The site on ribonuclease H poses a problem of mixed chemistry. A binder must cover a proline-rich loop and a few exposed nonpolar side chains while accommodating the polar groups and positively charged arginines beside them.

Target sequence: MGIVVWTDGLCEPVNPGGIACYGWVAYRDGIKVDEGWGRVVEGPSATNNVAEYQAVIEALQWLFASGYAGEPVELRSDSRLVVCQLSGEYAVRSERIRPLYDRARAFLSRFQRLRLVWVPREQNVQADSLSRRAYLEQTT

Starting design, a 68-residue minibinder: ELYEFLSGPFGPAMQKEMARIVREELADDPNAPPADSDDEALALVDYLTPEQRRRLRRRLRRYQRRLQ

The predicted pose of the binder on its target:
Amino acid sequence: MGIVVWTDGLCEPVNPGGIACYGWVAYRDGIKVDEGWGRVVEGPSATNNVAEYQAVIEALQWLFASGYAGEPVELRSDSRLVVCQLSGEYAVRSERIRPLYDRARAFLSRFQRLRLVWVPREQNVQADSLSRRAYLEQTT
Amino acid sequence: ELYEFLSGPFGPAMQKEMARIVREELADDPNAPPADSDDEALALVDYLTPEQRRRLRRRLRRYQRRLQ
Repeated sequence: MGIVVWTDGLCEPVNPGGIACYGWVAYRDGIKVDEGWGRVVEGPSATNNVAEYQAVIEALQWLFASGYAGEPVELRSDSRLVVCQLSGEYAVRSERIRPLYDRARAFLSRFQRLRLVWVPREQNVQADSLSRRAYLEQTT
Repeated sequence: ELYEFLSGPFGPAMQKEMARIVREELADDPNAPPADSDDEALALVDYLTPEQRRRLRRRLRRYQRRLQ
């Protein structure tokens, strides 16, 4: 079964320009083992894909720190841009995205059996609830 | 800089126009990701080159003046 991590980012109430927040949740053999969420940035640098990249980076960081770099890992995102840029299918042309892409690629290179997989948004409920939770904490 | 157009009094209209311009900027790019909805198009602001972003800003500024 291995490790499965779901990631999500959002930028609310406007994209671009709102508050970018991330969430991720990790399962080992179908059992939730950890989760994280937080604020990324607000204002001119905030986009939903900045948040999605940060969610992936935070998940990779947790996976590495937890000792899973040598195990089968499936990392899930509902951002087609992020998944396809990291796979090499889409070009990286934005100066804002480039440093996030580079950080994510650097982490990815440390994993022996990791698959980054696109998932439909409606299947990514748990990670979405965490990114939403992070956002709501900013507005209260 | 783009966020300034969305935080003003015409935010919703500016968002729709931004999506329209992004689709136009990418219309001739055979490798560009699909942008069938406004939300998809707005996500592709992160795919634009610096030159495309500069053109987007100029067109948004022009459009904003017409709304005023």

All structures and outcomes here are computed, and none is measured at the bench. Each step alters the current lead, initially the starting design, and is compared with it. Residues belong to the binder unless marked as the target's.

## Step 1: Tyr3

Leucine goes in place of Tyr3, a loop residue resting against target Gly17 and Pro44. This is predicted to diminish binding, and the variant has no reliable placement. A flat ring probably covers this glycine and proline surface better than a branched side chain.

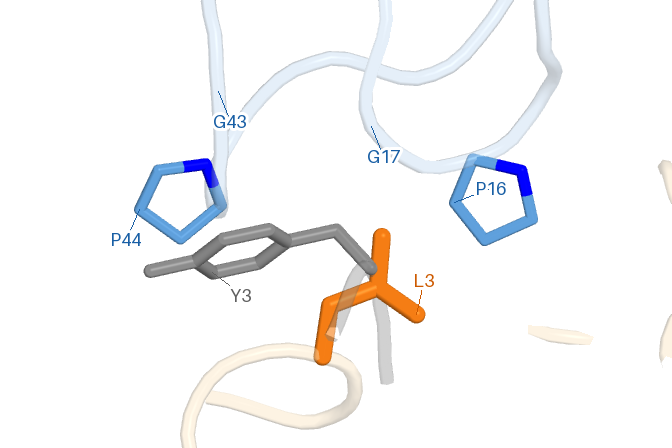
Leucine for Tyr3, overlaid on the earlier pose near target Pro16, Gly17 and Pro44, with the old side chain gray, the new one orange and target residues blue. These views use one predicted model apiece and draw its polar contacts as dashes; the text follows the consensus of the predictions, so the two can differ.

## Step 2: Leu42

Tyrosine in place of Leu42, which grazes target Asn15 from helix 2, is computed to be unfavorable. The pose becomes uncertain. So slight a contact explains little, though the larger ring may not fit.

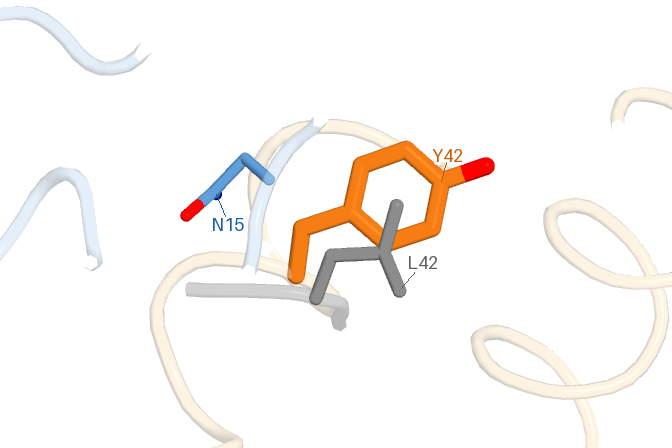
Tyrosine for Leu42, beside target Asn15.

## Step 3: Met18

Met18 in helix 1 lies against target Pro16. With alanine in its place, predicted binding diminishes and no dependable pose emerges. A methyl group is presumably too short to cover the proline.

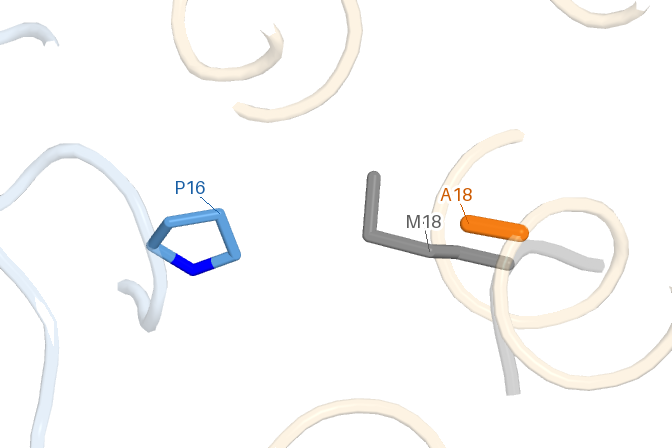
Alanine for Met18, with target Pro16.

## Step 4: Leu48

Glutamine goes in place of Leu48, a loop residue just within reach of target Arg93 and Ser94. Computed binding is essentially unchanged, so the substitution is not kept. Glutamine still brushes the arginine, and Asp46 gains a hydrogen bond to target Asn49. This peripheral position seems not to need a hydrophobic side chain.

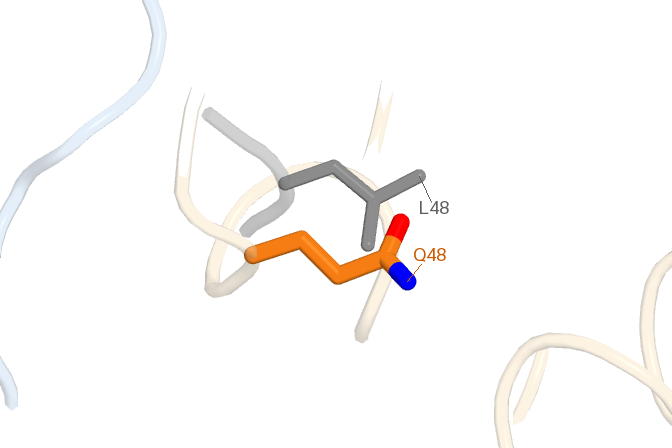
Glutamine for Leu48, with no target residue close enough to draw.

## Step 5: Asp46

Asp46 in helix 2 hydrogen-bonds to target Thr47, nestles against it and target Asn49 and Ile97, and forms a salt bridge with target Arg96. Valine in its place is predicted to diminish binding. The complex is no longer placed with confidence, probably because valine supplies neither the charge nor the hydrogen bond.

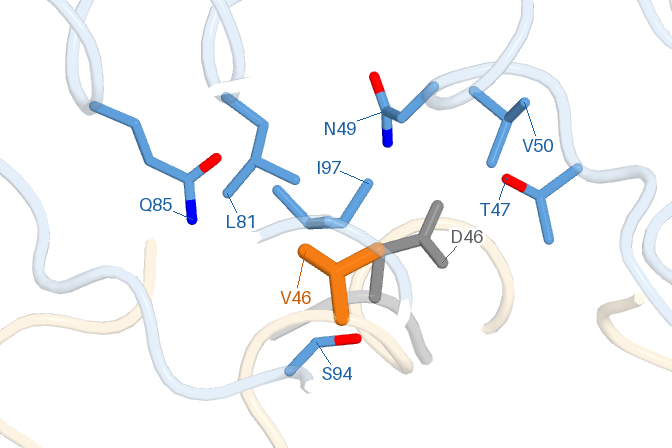
Valine for Asp46, overlaid on the earlier pose near target Thr47, Asn49 and Ile97.

## Step 6: Tyr47

Glutamine goes in place of Tyr47 in helix 2, which contacts target Leu81, Ala91 and Arg93 and hydrogen-bonds to that arginine. The computed effect is unfavorable, with no trustworthy pose. Glutamine can form hydrogen bonds, so the missing ingredient may be the ring's broad surface.

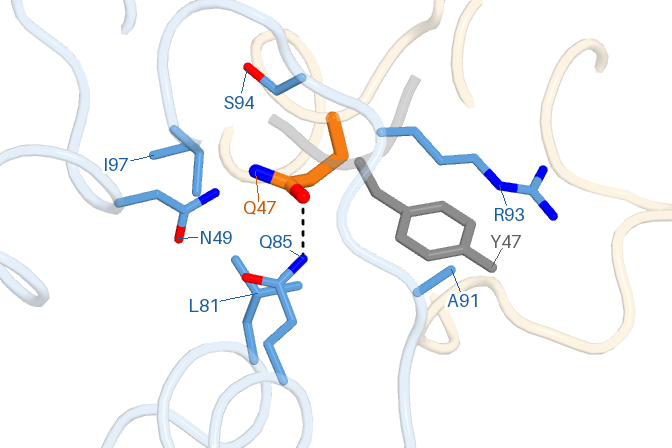
Glutamine for Tyr47, among target Leu81, Ala91 and Arg93.

## Step 7: Arg53

Arg53 in helix 3 holds its positive charge close to target Arg96. Methionine in its place is predicted to boost binding greatly, and this design becomes the current lead. Methionine only skims the target arginine, while Leu2 gains contact with target Pro16. Relief of charge repulsion is the likely reason.

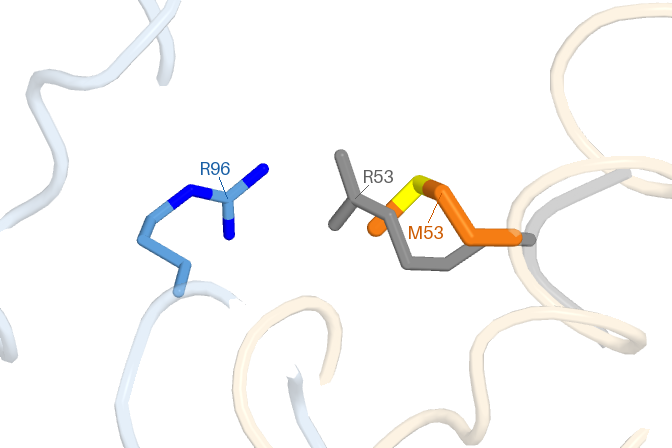
Methionine for Arg53, next to target Arg96.

## Step 8: Tyr3 and Tyr47

Glutamate goes in place of Tyr3, which covers target Gly17, and threonine in place of Tyr47, which contacts target Ala91 and hydrogen-bonds to target Arg93. The pair is computed to be strongly unfavorable, leaving the pose unresolved. Blame cannot be divided, although losing either ring was already costly.

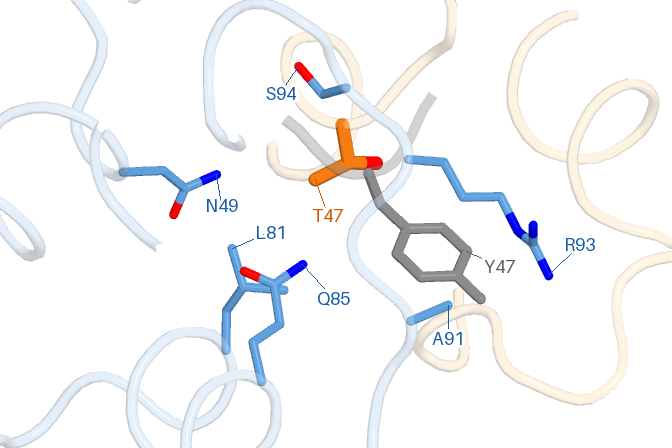
Threonine for Tyr47, near target Leu81, Ala91 and Arg93.

## Step 9: Thr49

Serine in place of Thr49, a loop residue leaning on target Arg93, leaves predicted binding about level, and threonine stays. Serine makes only faint contact, and Gln52 loses its hydrogen bond to the same arginine. Neither interaction appears decisive.

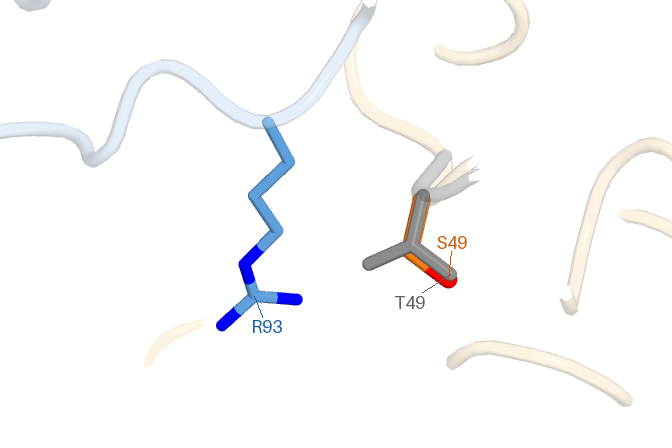
Serine for Thr49, beside target Arg93.

## Step 10: Asp29 and Tyr47

Phenylalanine goes in place of Asp29, a loop residue salt-bridged to target Arg93, and alanine in place of Tyr47, which meets that arginine and target Ala91. Predicted binding diminishes sharply, and no credible pose remains. Stripping two partners from one arginine may be responsible, but the role of Asp29 is not isolated.

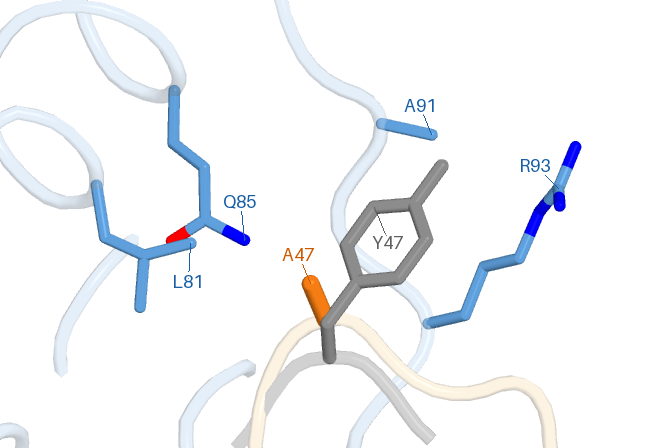
Alanine for Tyr47, with target Leu81, Ala91 and Arg93.

## Step 11: Leu26

Alanine in place of Leu26, which lightly touches target Arg93 from helix 1, is computed to be unfavorable. The light touch persists, Asp28 gains a salt bridge to the arginine, and Tyr47 loses its hydrogen bond there. These contacts give no clear explanation; leucine may help support the binder's fold.

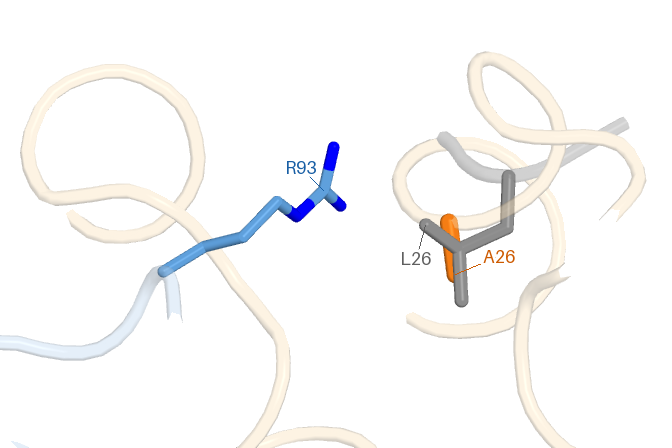
Alanine for Leu26, near target Arg93.

## Step 12: Pro33

Pro33 sits in a loop against target Tyr90. Aspartate in its place is predicted to diminish binding severely, and the docking becomes unreliable. Proline stiffens loops and stacks well on aromatic rings, and aspartate probably forfeits both advantages.

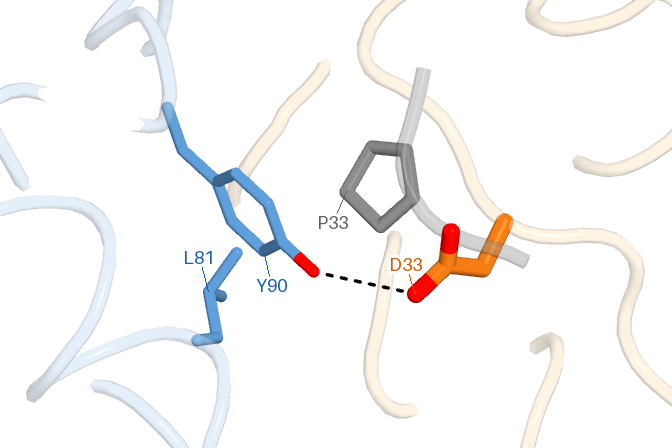
Aspartate for Pro33, with target Leu81 and Tyr90.

## Step 13: Glu1 and Pro50

Tryptophan goes in place of Glu1, which grazes target Pro44, and histidine in place of Pro50, which meets target Glu95 from helix 3. Computed binding hardly moves, and neither is retained. Tryptophan settles against the proline and histidine keeps the glutamate contact, suggesting that extra surface at the edge adds little.

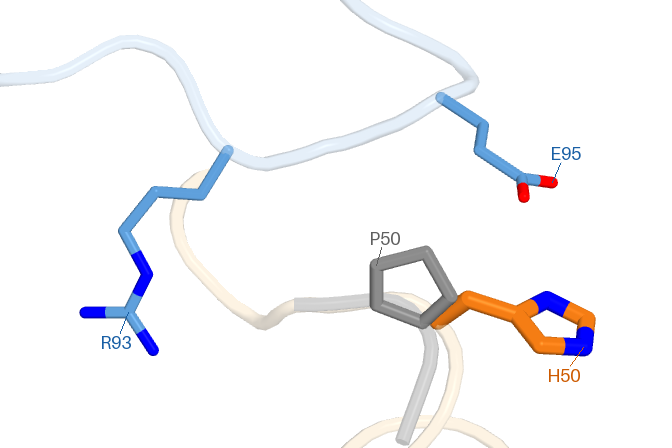
Histidine for Pro50, near target Arg93 and Glu95.

## Step 14: Val45

Val45 in helix 2 makes slight contact with target Thr47 and Arg96. Leucine in its place is predicted to be neutral and is set aside. It reaches target Pro16 while Tyr47 loses its hydrogen bond to target Arg93, and the two effects may offset each other.

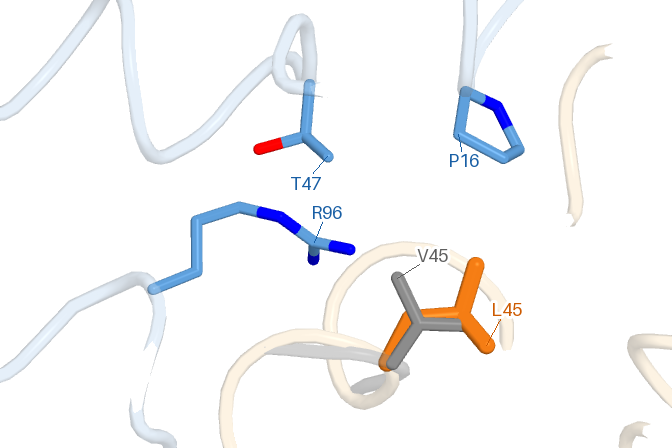
Leucine for Val45, among target Pro16, Thr47 and Arg96.

## Step 15: Gln52

Phenylalanine goes in place of Gln52, which hydrogen-bonds to target Arg93 from helix 3. The substitution is computed to be highly unfavorable. The ring finds no lasting target contact. Since the same bond vanished harmlessly in step 9, the bulky nonpolar ring itself may be the trouble.

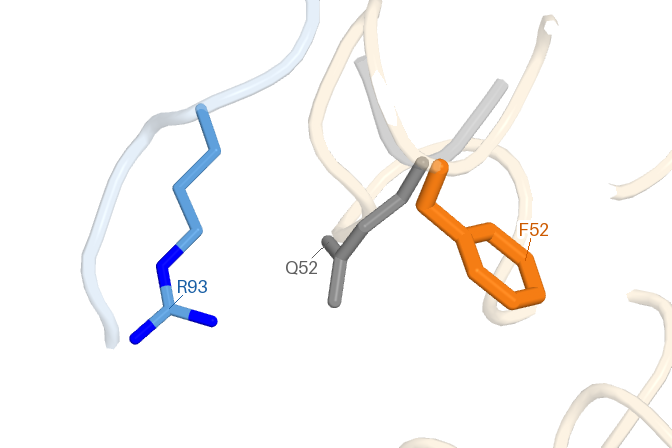
Phenylalanine for Gln52, beside target Arg93.

## Step 16: Leu2

Leu2, in the opening loop, rests against target Pro16. Phenylalanine in its place is predicted to boost binding and enters the current lead. It has no persistent target contact, but Tyr3 now reaches Pro16, so the benefit may come from repositioning the loop. The contacts explain this only partly, because Arg57 also approaches the like-charged target Arg96 and Tyr47 loses its hydrogen bond to target Arg93.

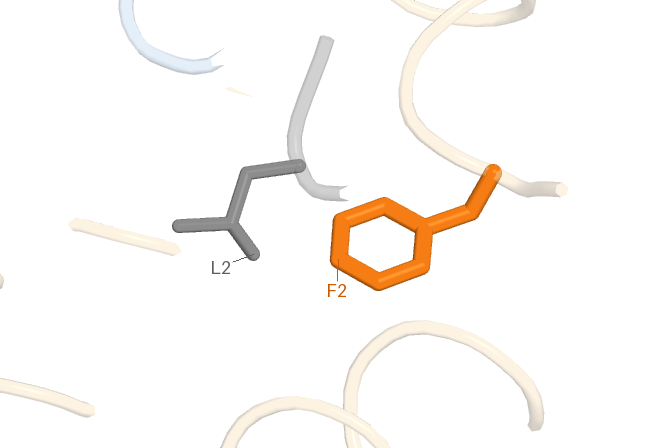
Phenylalanine for Leu2, with the old binder overlaid on the new pose and no target residue close enough to draw.

## Step 17: Leu48 and Pro50

Alanine goes in place of Leu48, which brushes target Arg93 and Ser94, and glutamate in place of Pro50, which contacts target Glu95. Together they are computed to be favorable, and both join the current lead. Alanine keeps the slight contacts, while glutamate makes no stable one. The Val45 backbone gains a hydrogen bond to target Arg96, Arg57 moves away from that arginine, and Tyr47 leaves target Leu81. A better local charge arrangement is plausible, though neither substitution can be credited alone.

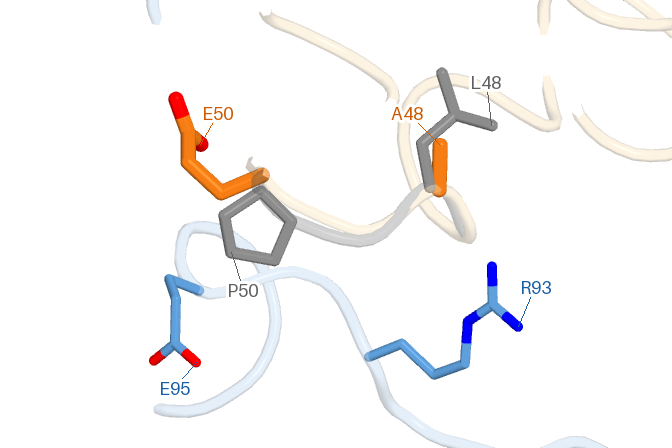
Alanine for Leu48 and glutamate for Pro50, near target Arg93 and Glu95.

## Step 18: Ser37

Threonine in place of Ser37, a loop residue with no regular target contact, makes no appreciable predicted difference and is not adopted. Threonine also stays clear of the target, which probably accounts for the indifference.

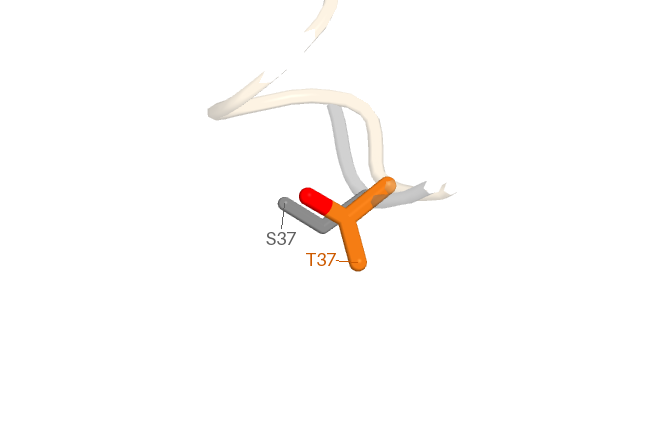
Threonine for Ser37, with no target residue close enough to draw.

## What this target wants

The best design comes from step 17 and carries Phe2, Ala48, Glu50 and Met53. Its interface is modelled with confidence, and its predicted binding is far better than the starting design's.

Final design: EFYEFLSGPFGPAMQKEMARIVREELADDPNAPPADSDDEALALVDYATEEQMRRLRRRLRRYQRRLQ

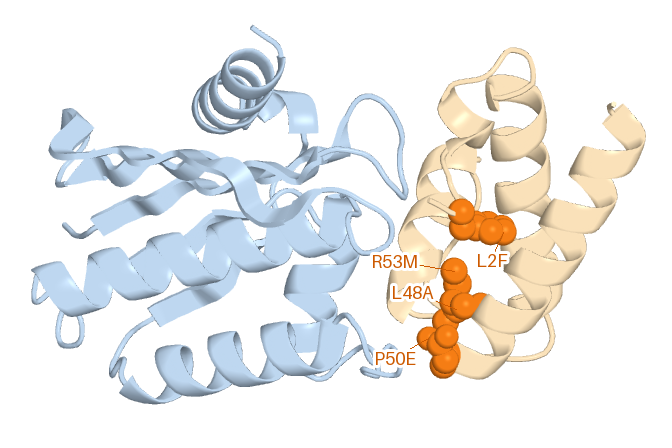
The final complex, with the target pale blue, the binder pale orange and side chains that differ from the start as orange spheres.

Over the target's Pro16, Gly17 and Pro44, the predictions favor an aromatic ring at binder position 3, with a long nonpolar side chain at 18 covering Pro16. Phenylalanine at 2 seems to help indirectly. They also favor aspartate at 46 for target Thr47 and Arg96, tyrosine at 47 against target Ala91 and Arg93, and proline at 33 against target Tyr90. Asp29 and Gln52 give target Arg93 polar partners, although neither bond is shown to be essential.

The largest predicted gain comes from a neutral side chain at 53, which argues against positive charge facing target Arg96. The predictions also discourage trading either tyrosine for a smaller side chain, trimming Met18 or Leu26, placing aspartate at 33, and introducing aromatic bulk at 42 or 52. Positions 37, 45, 48 and 49 tolerate the modest changes tried.